# Side-chain chemistry at a nanobody interface with FliT

A helical surface that mixes aliphatic side chains with amides and carboxylates poses a double problem: a binder must cover the nonpolar groups while leaving the polar ones solvated or hydrogen-bonded. The site on the Clostridium flagellar protein FliT was such a surface. Nothing here was measured experimentally; all structures and binding effects were computed predictions.

Target sequence: MNIEEHFINYKNITLIIIQTVKAEEYDKLDEIFLQRQLILDEMNTANYSKEELNKYYLKYGIEKLNKLLASEMKVKREYLLKKIKQNKKKQAGMAGYNNISAKAVFLSKKI

Starting nanobody: QVQLQESGGGLVQAGGSLRLSCTTSGLTLSNYYVSWFRQAPGEEREFVGAIWWSVGITDYADSVKGRFTISRDNAKNTFYLQMNSLKTEDTAVYYCAASRILFTRDESDYRYWGQGTQVTVSS

Backbone model:
Amino acid sequence: MNIEEHFINYKNITLIIIQTVKAEEYDKLDEIFLQRQLILDEMNTANYSKEELNKYYLKYGIEKLNKLLASEMKVKREYLLKKIKQNKKKQAGMAGYNNISAKAVFLSKKI
Amino acid sequence: QVQLQESGGGLVQAGGSLRLSCTTSGLTLSNYYVSWFRQAPGEEREFVGAIWWSVGITDYADSVKGRFTISRDNAKNTFYLQMNSLKTEDTAVYYCAASRILFTRDESDYRYWGQGTQVTVSS
């Protein structure tokens, strides 16, 4: 694969990550992020110039996509933290059963 | 040498089911996005559905969503198209294809193609 094809796949995977976050399908995210990281690792091994990397980074709008993903994850993190606080208030009168919150906090730290 | 080969085509009544197989050789499928396309007589070839081999995420054309399902068998280097609730408009030659470009419905992004298998749905 050439540098442009790597950036196309990075873009397409990032769009899928955004859709997956919006759909709250957090169980899938670790594998999808792993595959995106493999693209980055392959580009690093190829030793492309900073100028080539910047050319395709701009061409495929990677900064805008990364900012959109960060925004979507921030919104979901804030929602889940609010839900955790509400569940802890309910748990004062009931036993606690929430594993989703630990996963959402973990994902927020990765970003 | 890369080879893709479809099988399982045939004649089926409307409302029936059929399962197509695509057996592959010469590809490391974990690096590929694999797809089904179809071409009815006198029409352009159209995207049916795809699976990202390594992750298992699928995509389907709107015309087949809820009726068709793509699956894979890593041990056999084979992926499938399960077609349920078949309609006469599903009559076409079905092709399997593979691309290094992920999440593409554009047939020009697919480097490797099978020879096609005929599916005929009678009313």
């Amino acid at each position: 694969m050439n540098i442009e094809e790597h950036f196309i796949n990075y873009k397409n995977i990032t769009l899928i990550i955004i859709q997956t976050v919006k759909a709250e399908e957090y169980d899938k995210l670790d594998e999808i992020f792993l595959q995106r990281q493999l693209i980055l690792d392959e580009m690093n091994t190829a030793n492309y110039s900073k100028e080539e990397l910047n050319k395709y980074y701009l061409k495929y709008g990677i900064e805008k996509l990364n900012k959109l993903l960060a925004s979507e994850m921030k919104v979901k993190r804030e929602y889940l933290l609010k839900k955790i606080k509400q569940n802890k208030k309910k748990q004062a009168g009931m036993a606690g059963y929430n594993n989703i919150s630990a996963k959402a906090v973990f994902l927020s730290k990765k970003i | 040498q890369v080879q893709l080969q479809e099988s399982g085509g045939g004649l089926v009544q409307a409302g029936g089911s059929l399962r197509l197989s695509c057996t592959t050789s010469g590809l490391t499928l974990s690096n590929y996005y694999v797809s089904w396309f179809r071409q009815a007589p006198g029409e352009e070839r159209e995207f049916v559905g795809a699976i990202w081999w390594s992750v298992g995420i699928t995509d389907y054309a709107d015309s087949v969503k809820g009726r068709f399902t793509i699956s894979r068998d890593n041990a056999k280097n084979t992926f499938y198209l399960q077609m349920n609730s078949l309609k006469t408009e599903d009559t076409a030659v079905y092709y399997c294809a593979a691309s290094r470009i992920l999440f593409t419905r554009d047939e020009s992004d697919y480097r490797y193609w099978g020879q096609g298998t005929q599916v005929t749905v009678s009313s």

Residues were numbered sequentially along each chain, not by an antibody scheme. In the starting model, binder Trp52, Val55 and Ile57 of the CDR2 loop covered target Ile13, Glu31, Ile32 and Gln35. In CDR3, binder Arg100, Ile101, Leu102 and Phe103 ran along the target from Met1 to Ile16. Each step edited the best nanobody so far, termed the parent.

## The CDR3 edge and the CDR2 patch

The first step changed isoleucine 101 to histidine, and the predicted interaction suffered greatly. Ile101 had rested against target Glu5, whereas the variant could not be placed reliably. A flat, polar ring may have been a poor substitute for a branched hydrocarbon.

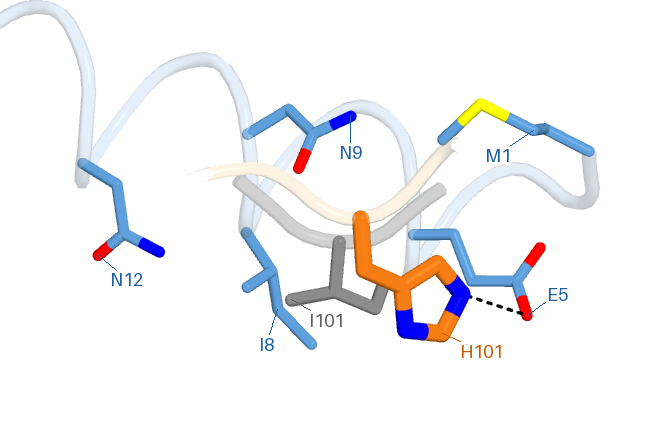
Isoleucine 101 to histidine near target Glu5 and Ile8, with the old side chain gray, the new one orange and target residues blue. The close-ups each come from a single predicted structure, whose polar contacts are dashed; the text goes by what most predictions agree on, which may be fewer bonds.

With tryptophan 52 to phenylalanine and valine 55 to isoleucine, the binder was predicted to hold the target more firmly, and this variant became the parent. The smaller ring at 52 kept target Gln35 but gave up Ile13 and Ile32. Residue 55 also kept target Gln35, and exchanged Glu31 for Ile32, a plausible hydrophobic match for its added carbon. Neither edit could be credited alone.

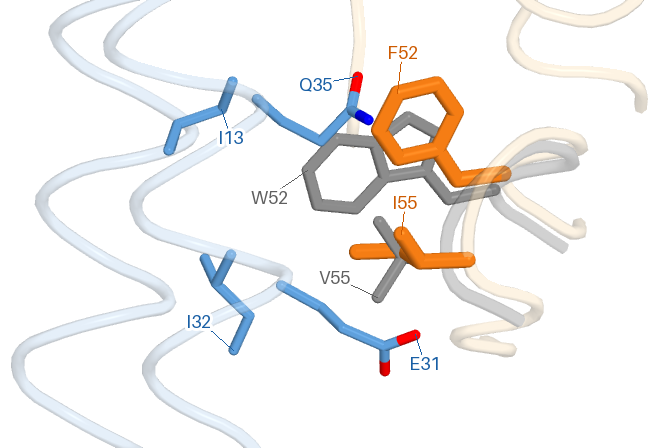
Tryptophan 52 to phenylalanine and valine 55 to isoleucine, with target Ile13, Glu31, Ile32 and Gln35.

For isoleucine 55 to leucine, computed affinity fell far below the parent's. Ile55 had lain against target Ile32 and Gln35, but its isomer yielded no dependable binding geometry, suggesting that the position of the branch mattered.

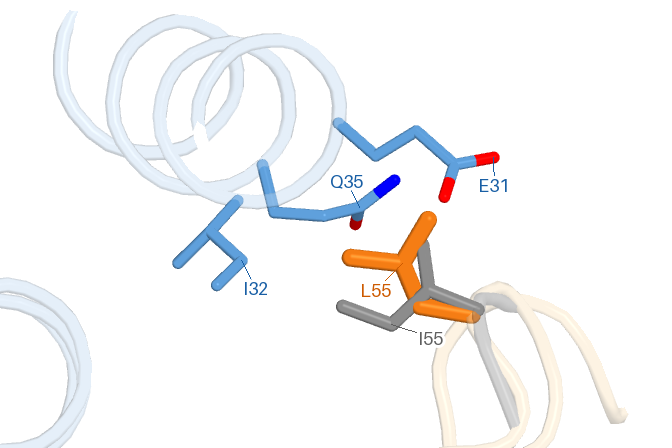
Isoleucine 55 to leucine, overlaid on the parent's pose beside target Glu31, Ile32 and Gln35.

## CDR3 along the target helix

With phenylalanine 103 to leucine, the model suggested that the binder might well bind far less avidly. Leucine still reached target Asn12, Ile13 and Ile16, but neighbouring binder Leu102 lost its packing against Ile13. The broader ring probably filled this patch more completely.

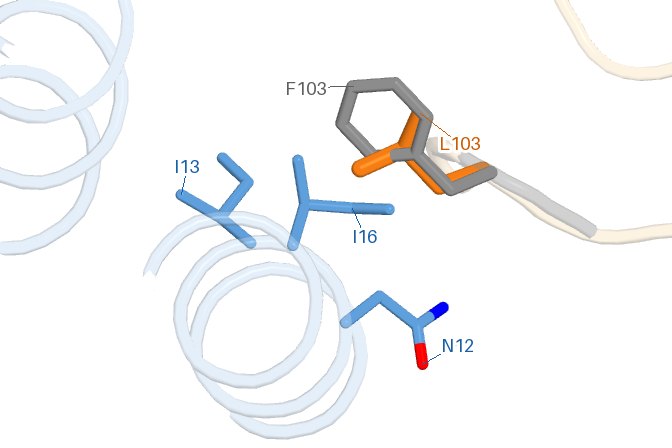
Phenylalanine 103 to leucine, with target Asn12, Ile13 and Ile16.

When the edit was phenylalanine 103 to threonine, the modelled interaction suffered severely. A hydrogen bond to target Asn12 replaced the ring's packing, and binder Ile57 and Leu102 parted from target Ile32 and Ile13, respectively. Binder Phe52 gained target Ile16, and binder Arg100 formed a salt bridge with target Glu42, but these gains apparently could not repay the lost nonpolar contact.

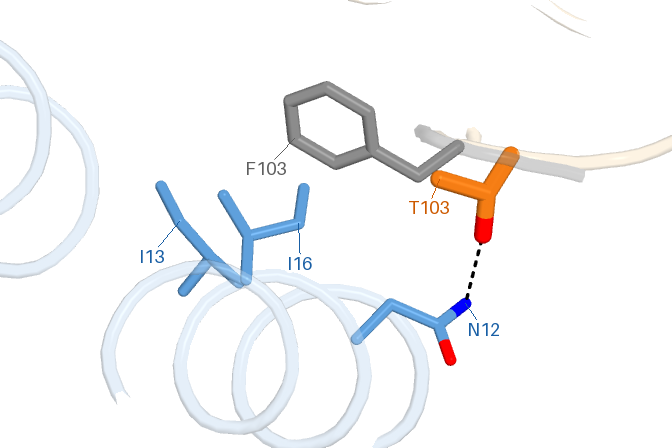
Phenylalanine 103 to threonine, with target Asn12, Ile13 and Ile16.

With leucine 102 to arginine, the binder was expected to hold the target much less firmly. The backbone hydrogen bonds to target Asn9 and Asn12 survived, but packing against Asn9 and Ile13 disappeared and the binder shifted. A long, charged side chain presumably suited this partly nonpolar spot poorly.

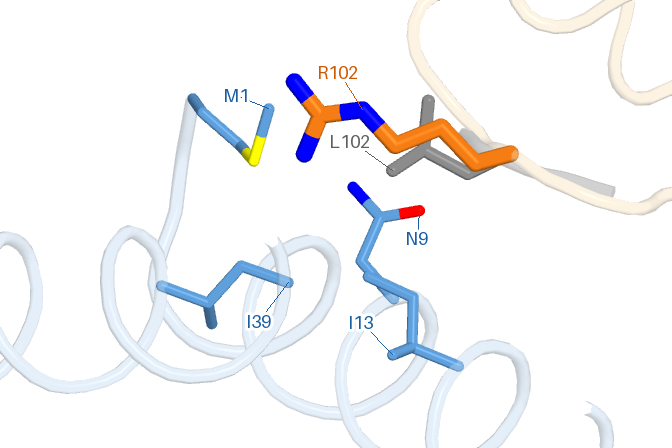
Leucine 102 to arginine, with target Met1, Asn9, Ile13 and Ile39.

For isoleucine 101 to valine, predicted affinity stayed about level, and the parent was retained. Valine kept target Glu5 but no longer reached Ile8, so that contact seemed dispensable as long as a beta-branched hydrocarbon remained.

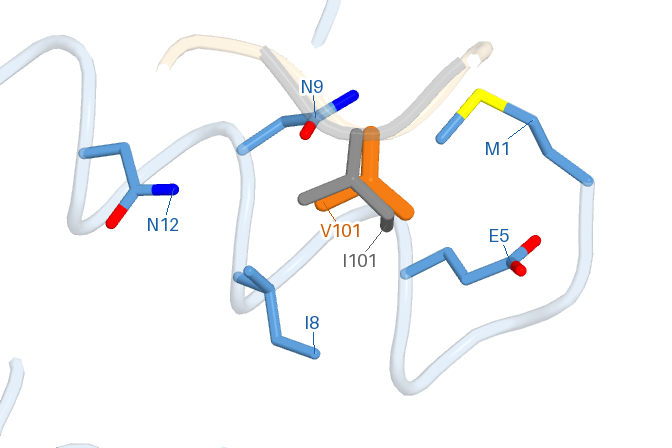
Isoleucine 101 to valine, near target Glu5 and Ile8.

The next step paired arginine 100 to phenylalanine with phenylalanine 103 to leucine, and the computed interaction suffered heavily. Arg100 had touched target Met1 and bonded through its backbone to Asn9, while binder Phe103 had covered target Asn12, Ile13 and Ile16. No credible complex emerged. Because Leu103 had already been costly alone, the share due to Phe100 was unclear.

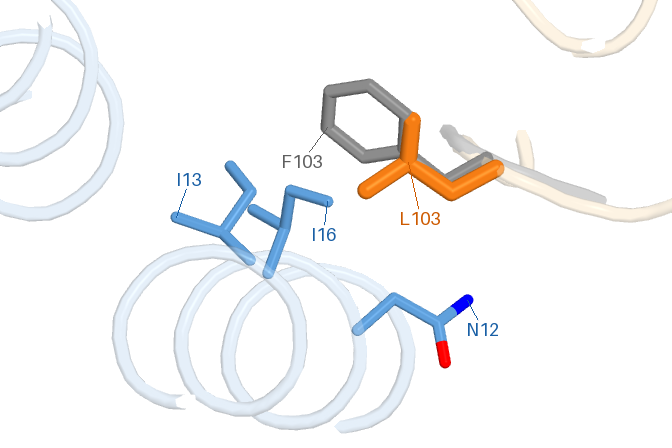
Phenylalanine 103 to leucine, one edit of the pair, with target Asn12, Ile13 and Ile16.

With serine 54 to glycine and arginine 100 to phenylalanine, much less avid binding was predicted. Ser54, in CDR2, had only grazed target Gln35, and the variant had no trustworthy placement. A more flexible loop, the loss of arginine's contact with target Met1, or both could have been responsible.

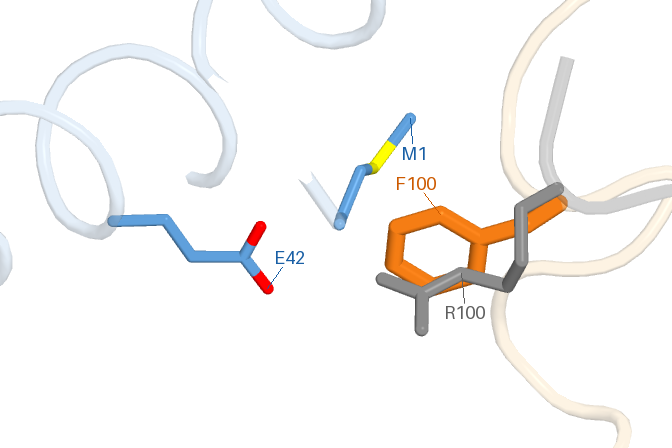
Arginine 100 to phenylalanine, overlaid on the parent's pose near target Met1 and Glu42.

With leucine 102 to isoleucine and phenylalanine 103 to leucine, the modelled binder held the target less firmly. Both positions kept their partners, including the contact between residue 102 and target Ile13, so the contacts did not explain the decline. It was milder than with Leu103 alone, hinting that Ile102 partly compensated.

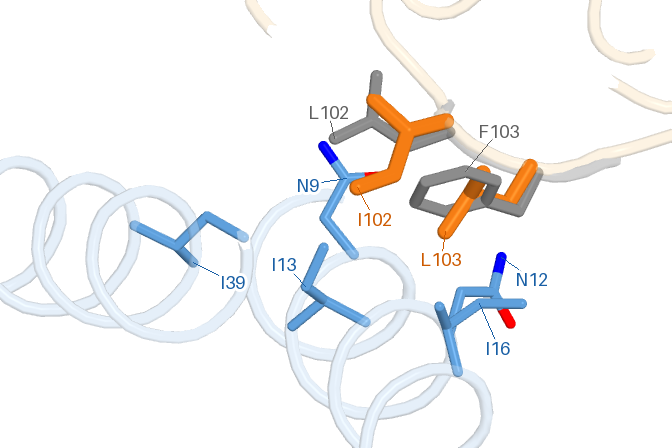
Leucine 102 to isoleucine and phenylalanine 103 to leucine, with target Asn9, Asn12, Ile13 and Ile16.

## CDR1 and the neighbouring contact loops

For asparagine 31 to lysine, predicted affinity rose, and the edit was carried forward. Neither residue at this CDR1 position touched the target steadily, leaving no direct explanation. Longer-range attraction between the new positive charge and the target's glutamates was one possibility.

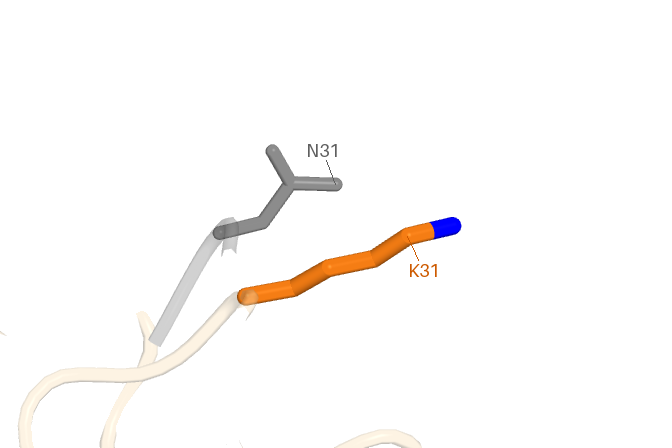
Asparagine 31 to lysine, with no target residue close enough to draw.

With isoleucine 57 to valine and isoleucine 101 to alanine, the binder was expected to bind far less avidly. Ile57 had covered target Ile32, and binder Ile101 had met target Glu5 and Ile8, but the variant's position was uncertain. Trimming both loops at once probably removed too much nonpolar surface.

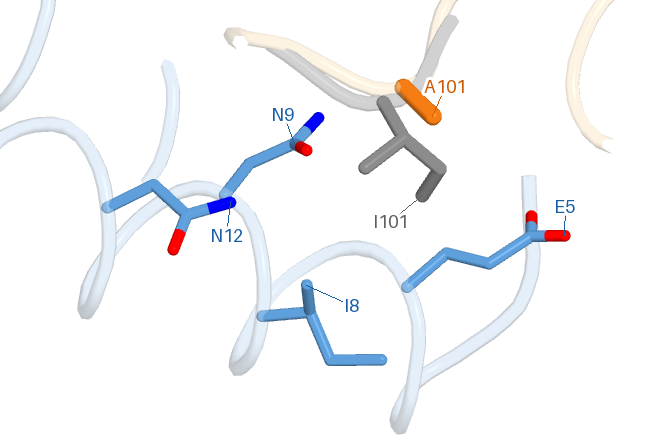
Isoleucine 101 to alanine, one edit of the pair, with target Glu5, Ile8, Asn9 and Asn12.

When the edit was phenylalanine 103 to tyrosine, the predicted interaction suffered greatly. The ring still met target Asn12, Ile13 and Ile16, but binder Ile55 lost target Ile32. Accommodating the hydroxyl may have carried a desolvation cost or disturbed the fit of CDR2.

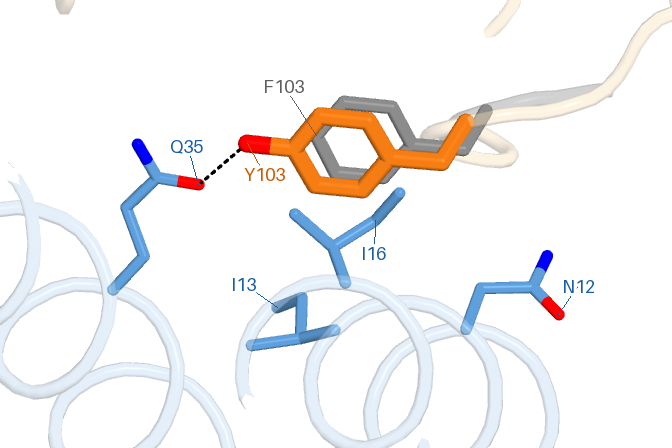
Phenylalanine 103 to tyrosine, with target Asn12, Ile13, Ile16 and Gln35.

With isoleucine 55 to phenylalanine, the modelled binder held the target much less firmly. In this parent, Ile55 touched target Glu31, Ile32 and Gln35. The ring kept the two polar partners but missed Ile32, suggesting that bulk could not replace shape.

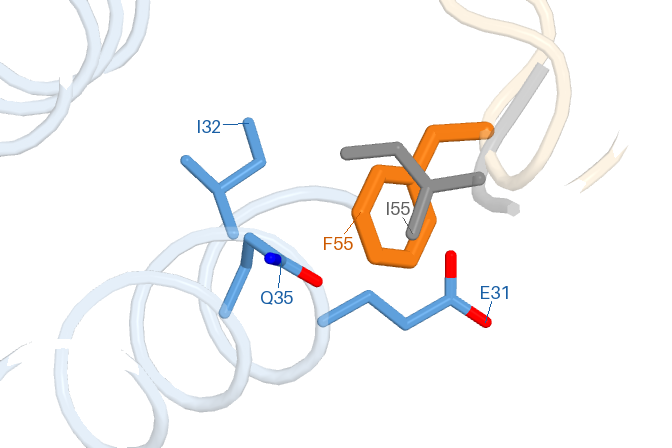
Isoleucine 55 to phenylalanine, with target Glu31, Ile32 and Gln35.

For leucine 102 to lysine, computed affinity fell steeply. Leucine had lain against target Asn9 and Ile13, with backbone bonds to Asn9 and Asn12, whereas lysine gave no reliable complex. As with arginine, a flexible cation seemed ill suited here.

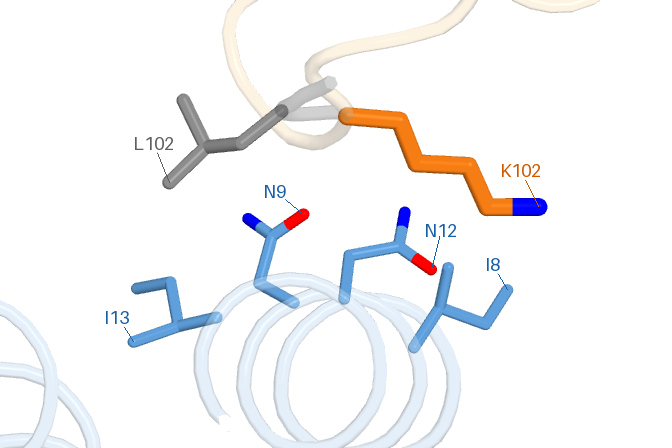
Leucine 102 to lysine, overlaid on the parent's pose beside target Ile8, Asn9, Asn12 and Ile13.

With leucine 29 to serine and tyrosine 33 to glutamate, the prediction was for far less avid binding. The variant could not be positioned convincingly, although neither original CDR1 residue had a lasting target contact to lose. The edits may have weakened the loops' internal support or added an unwelcome negative charge.

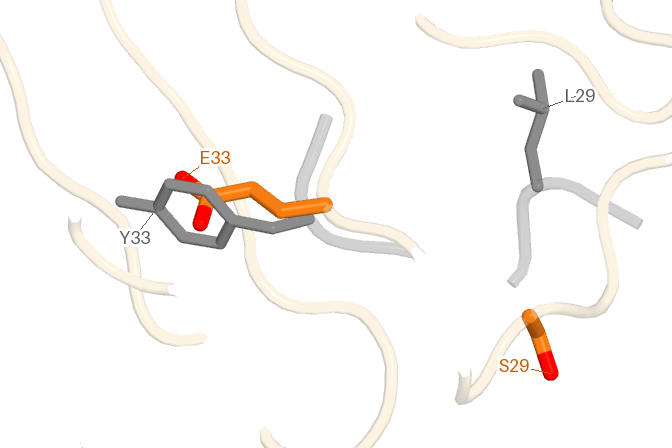
Leucine 29 to serine and tyrosine 33 to glutamate, overlaid on the parent's pose, with no target residue close enough to draw.

The next step changed isoleucine 55 to glutamine, and the modelled interaction suffered severely. Of target Glu31, Ile32 and Gln35, only the last remained in contact. Like leucine and phenylalanine, glutamine lacked the beta branch that this position appeared to favour.

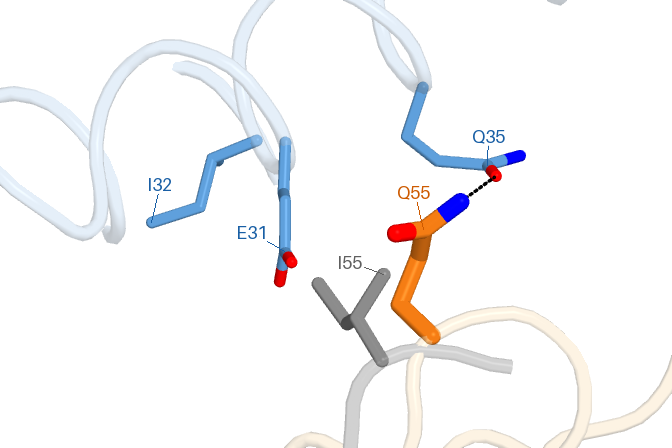
Isoleucine 55 to glutamine, with target Glu31, Ile32 and Gln35.

With valine 34 to leucine, the binder was predicted to hold the target more firmly, and the variant became the parent. Neither residue at this CDR1 position engaged the target consistently, but binder Ser54 gained a hydrogen bond to target Gln35, while binder Ile101 lost target Ile8. The larger side chain may have adjusted the loops from within.

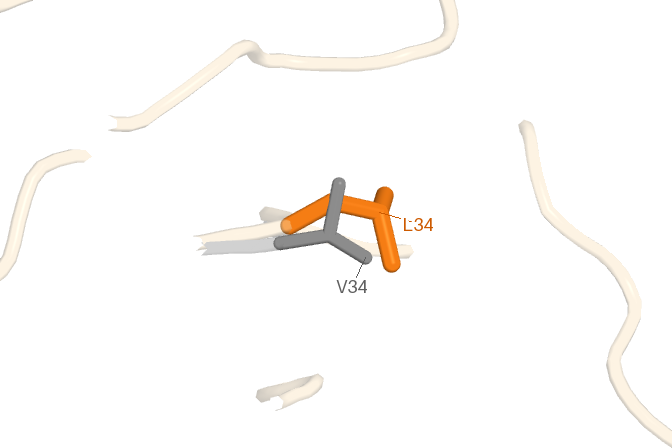
Valine 34 to leucine, with no target residue close enough to draw.

For arginine 100 to phenylalanine together with leucine 102 to tyrosine, predicted affinity fell sharply. The backbone hydrogen bonds persisted, but residue 100 lost target Met1 and the parent's salt bridge with target Glu42. Binder Tyr102 added target Ile13, and binder Ile101 regained target Ile8. The lost charge pair was a plausible cause, though neither edit was tested alone.

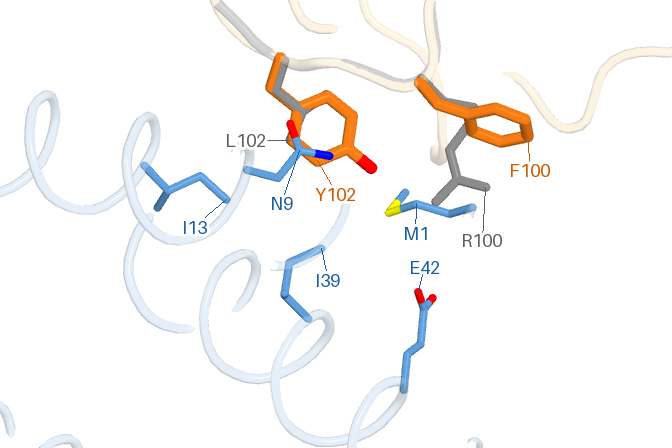
Arginine 100 to phenylalanine and leucine 102 to tyrosine, with target Met1, Asn9, Ile13 and Glu42.

## The interface as a whole

The best design carried Lys31, Leu34, Phe52 and Ile55, and was predicted to bind far better than the starting nanobody. In its confidently modelled interface, binder Lys31 joined Arg100 in forming salt bridges with target Glu42.

Final nanobody: QVQLQESGGGLVQAGGSLRLSCTTSGLTLSKYYLSWFRQAPGEEREFVGAIFWSIGITDYADSVKGRFTISRDNAKNTFYLQMNSLKTEDTAVYYCAASRILFTRDESDYRYWGQGTQVTVSS

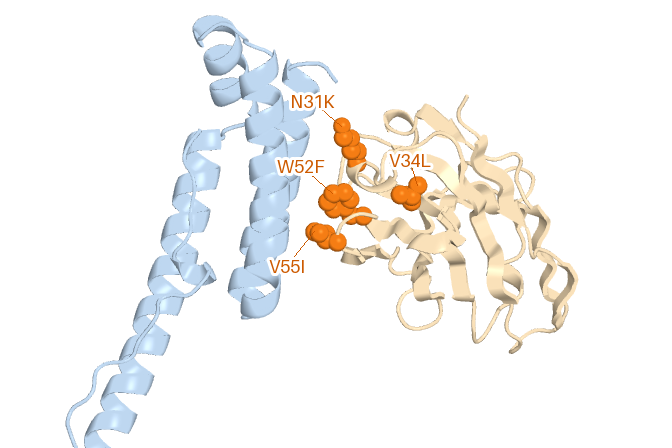
The final complex, with the target pale blue, the binder pale orange and the side chains that differ from the start as orange spheres.

The predictions favoured closely fitted nonpolar side chains in two loops. In CDR3, this meant phenylalanine at 103 over target Asn12, Ile13 and Ile16, isoleucine or valine at 101 beside target Glu5, and an aliphatic residue at 102 with its backbone bonded to target Asn9 and Asn12. In CDR2, it meant isoleucines at 55 and 57 against target Ile32, with binder Phe52 and Ser54 meeting target Gln35. Positive charges at 31 and 100 complemented target Glu42, and leucine at 34 seemed to help indirectly. The predictions disfavoured charge at 102, smaller or hydroxylated residues at 103, histidine at 101, and loss of the beta branch at 55.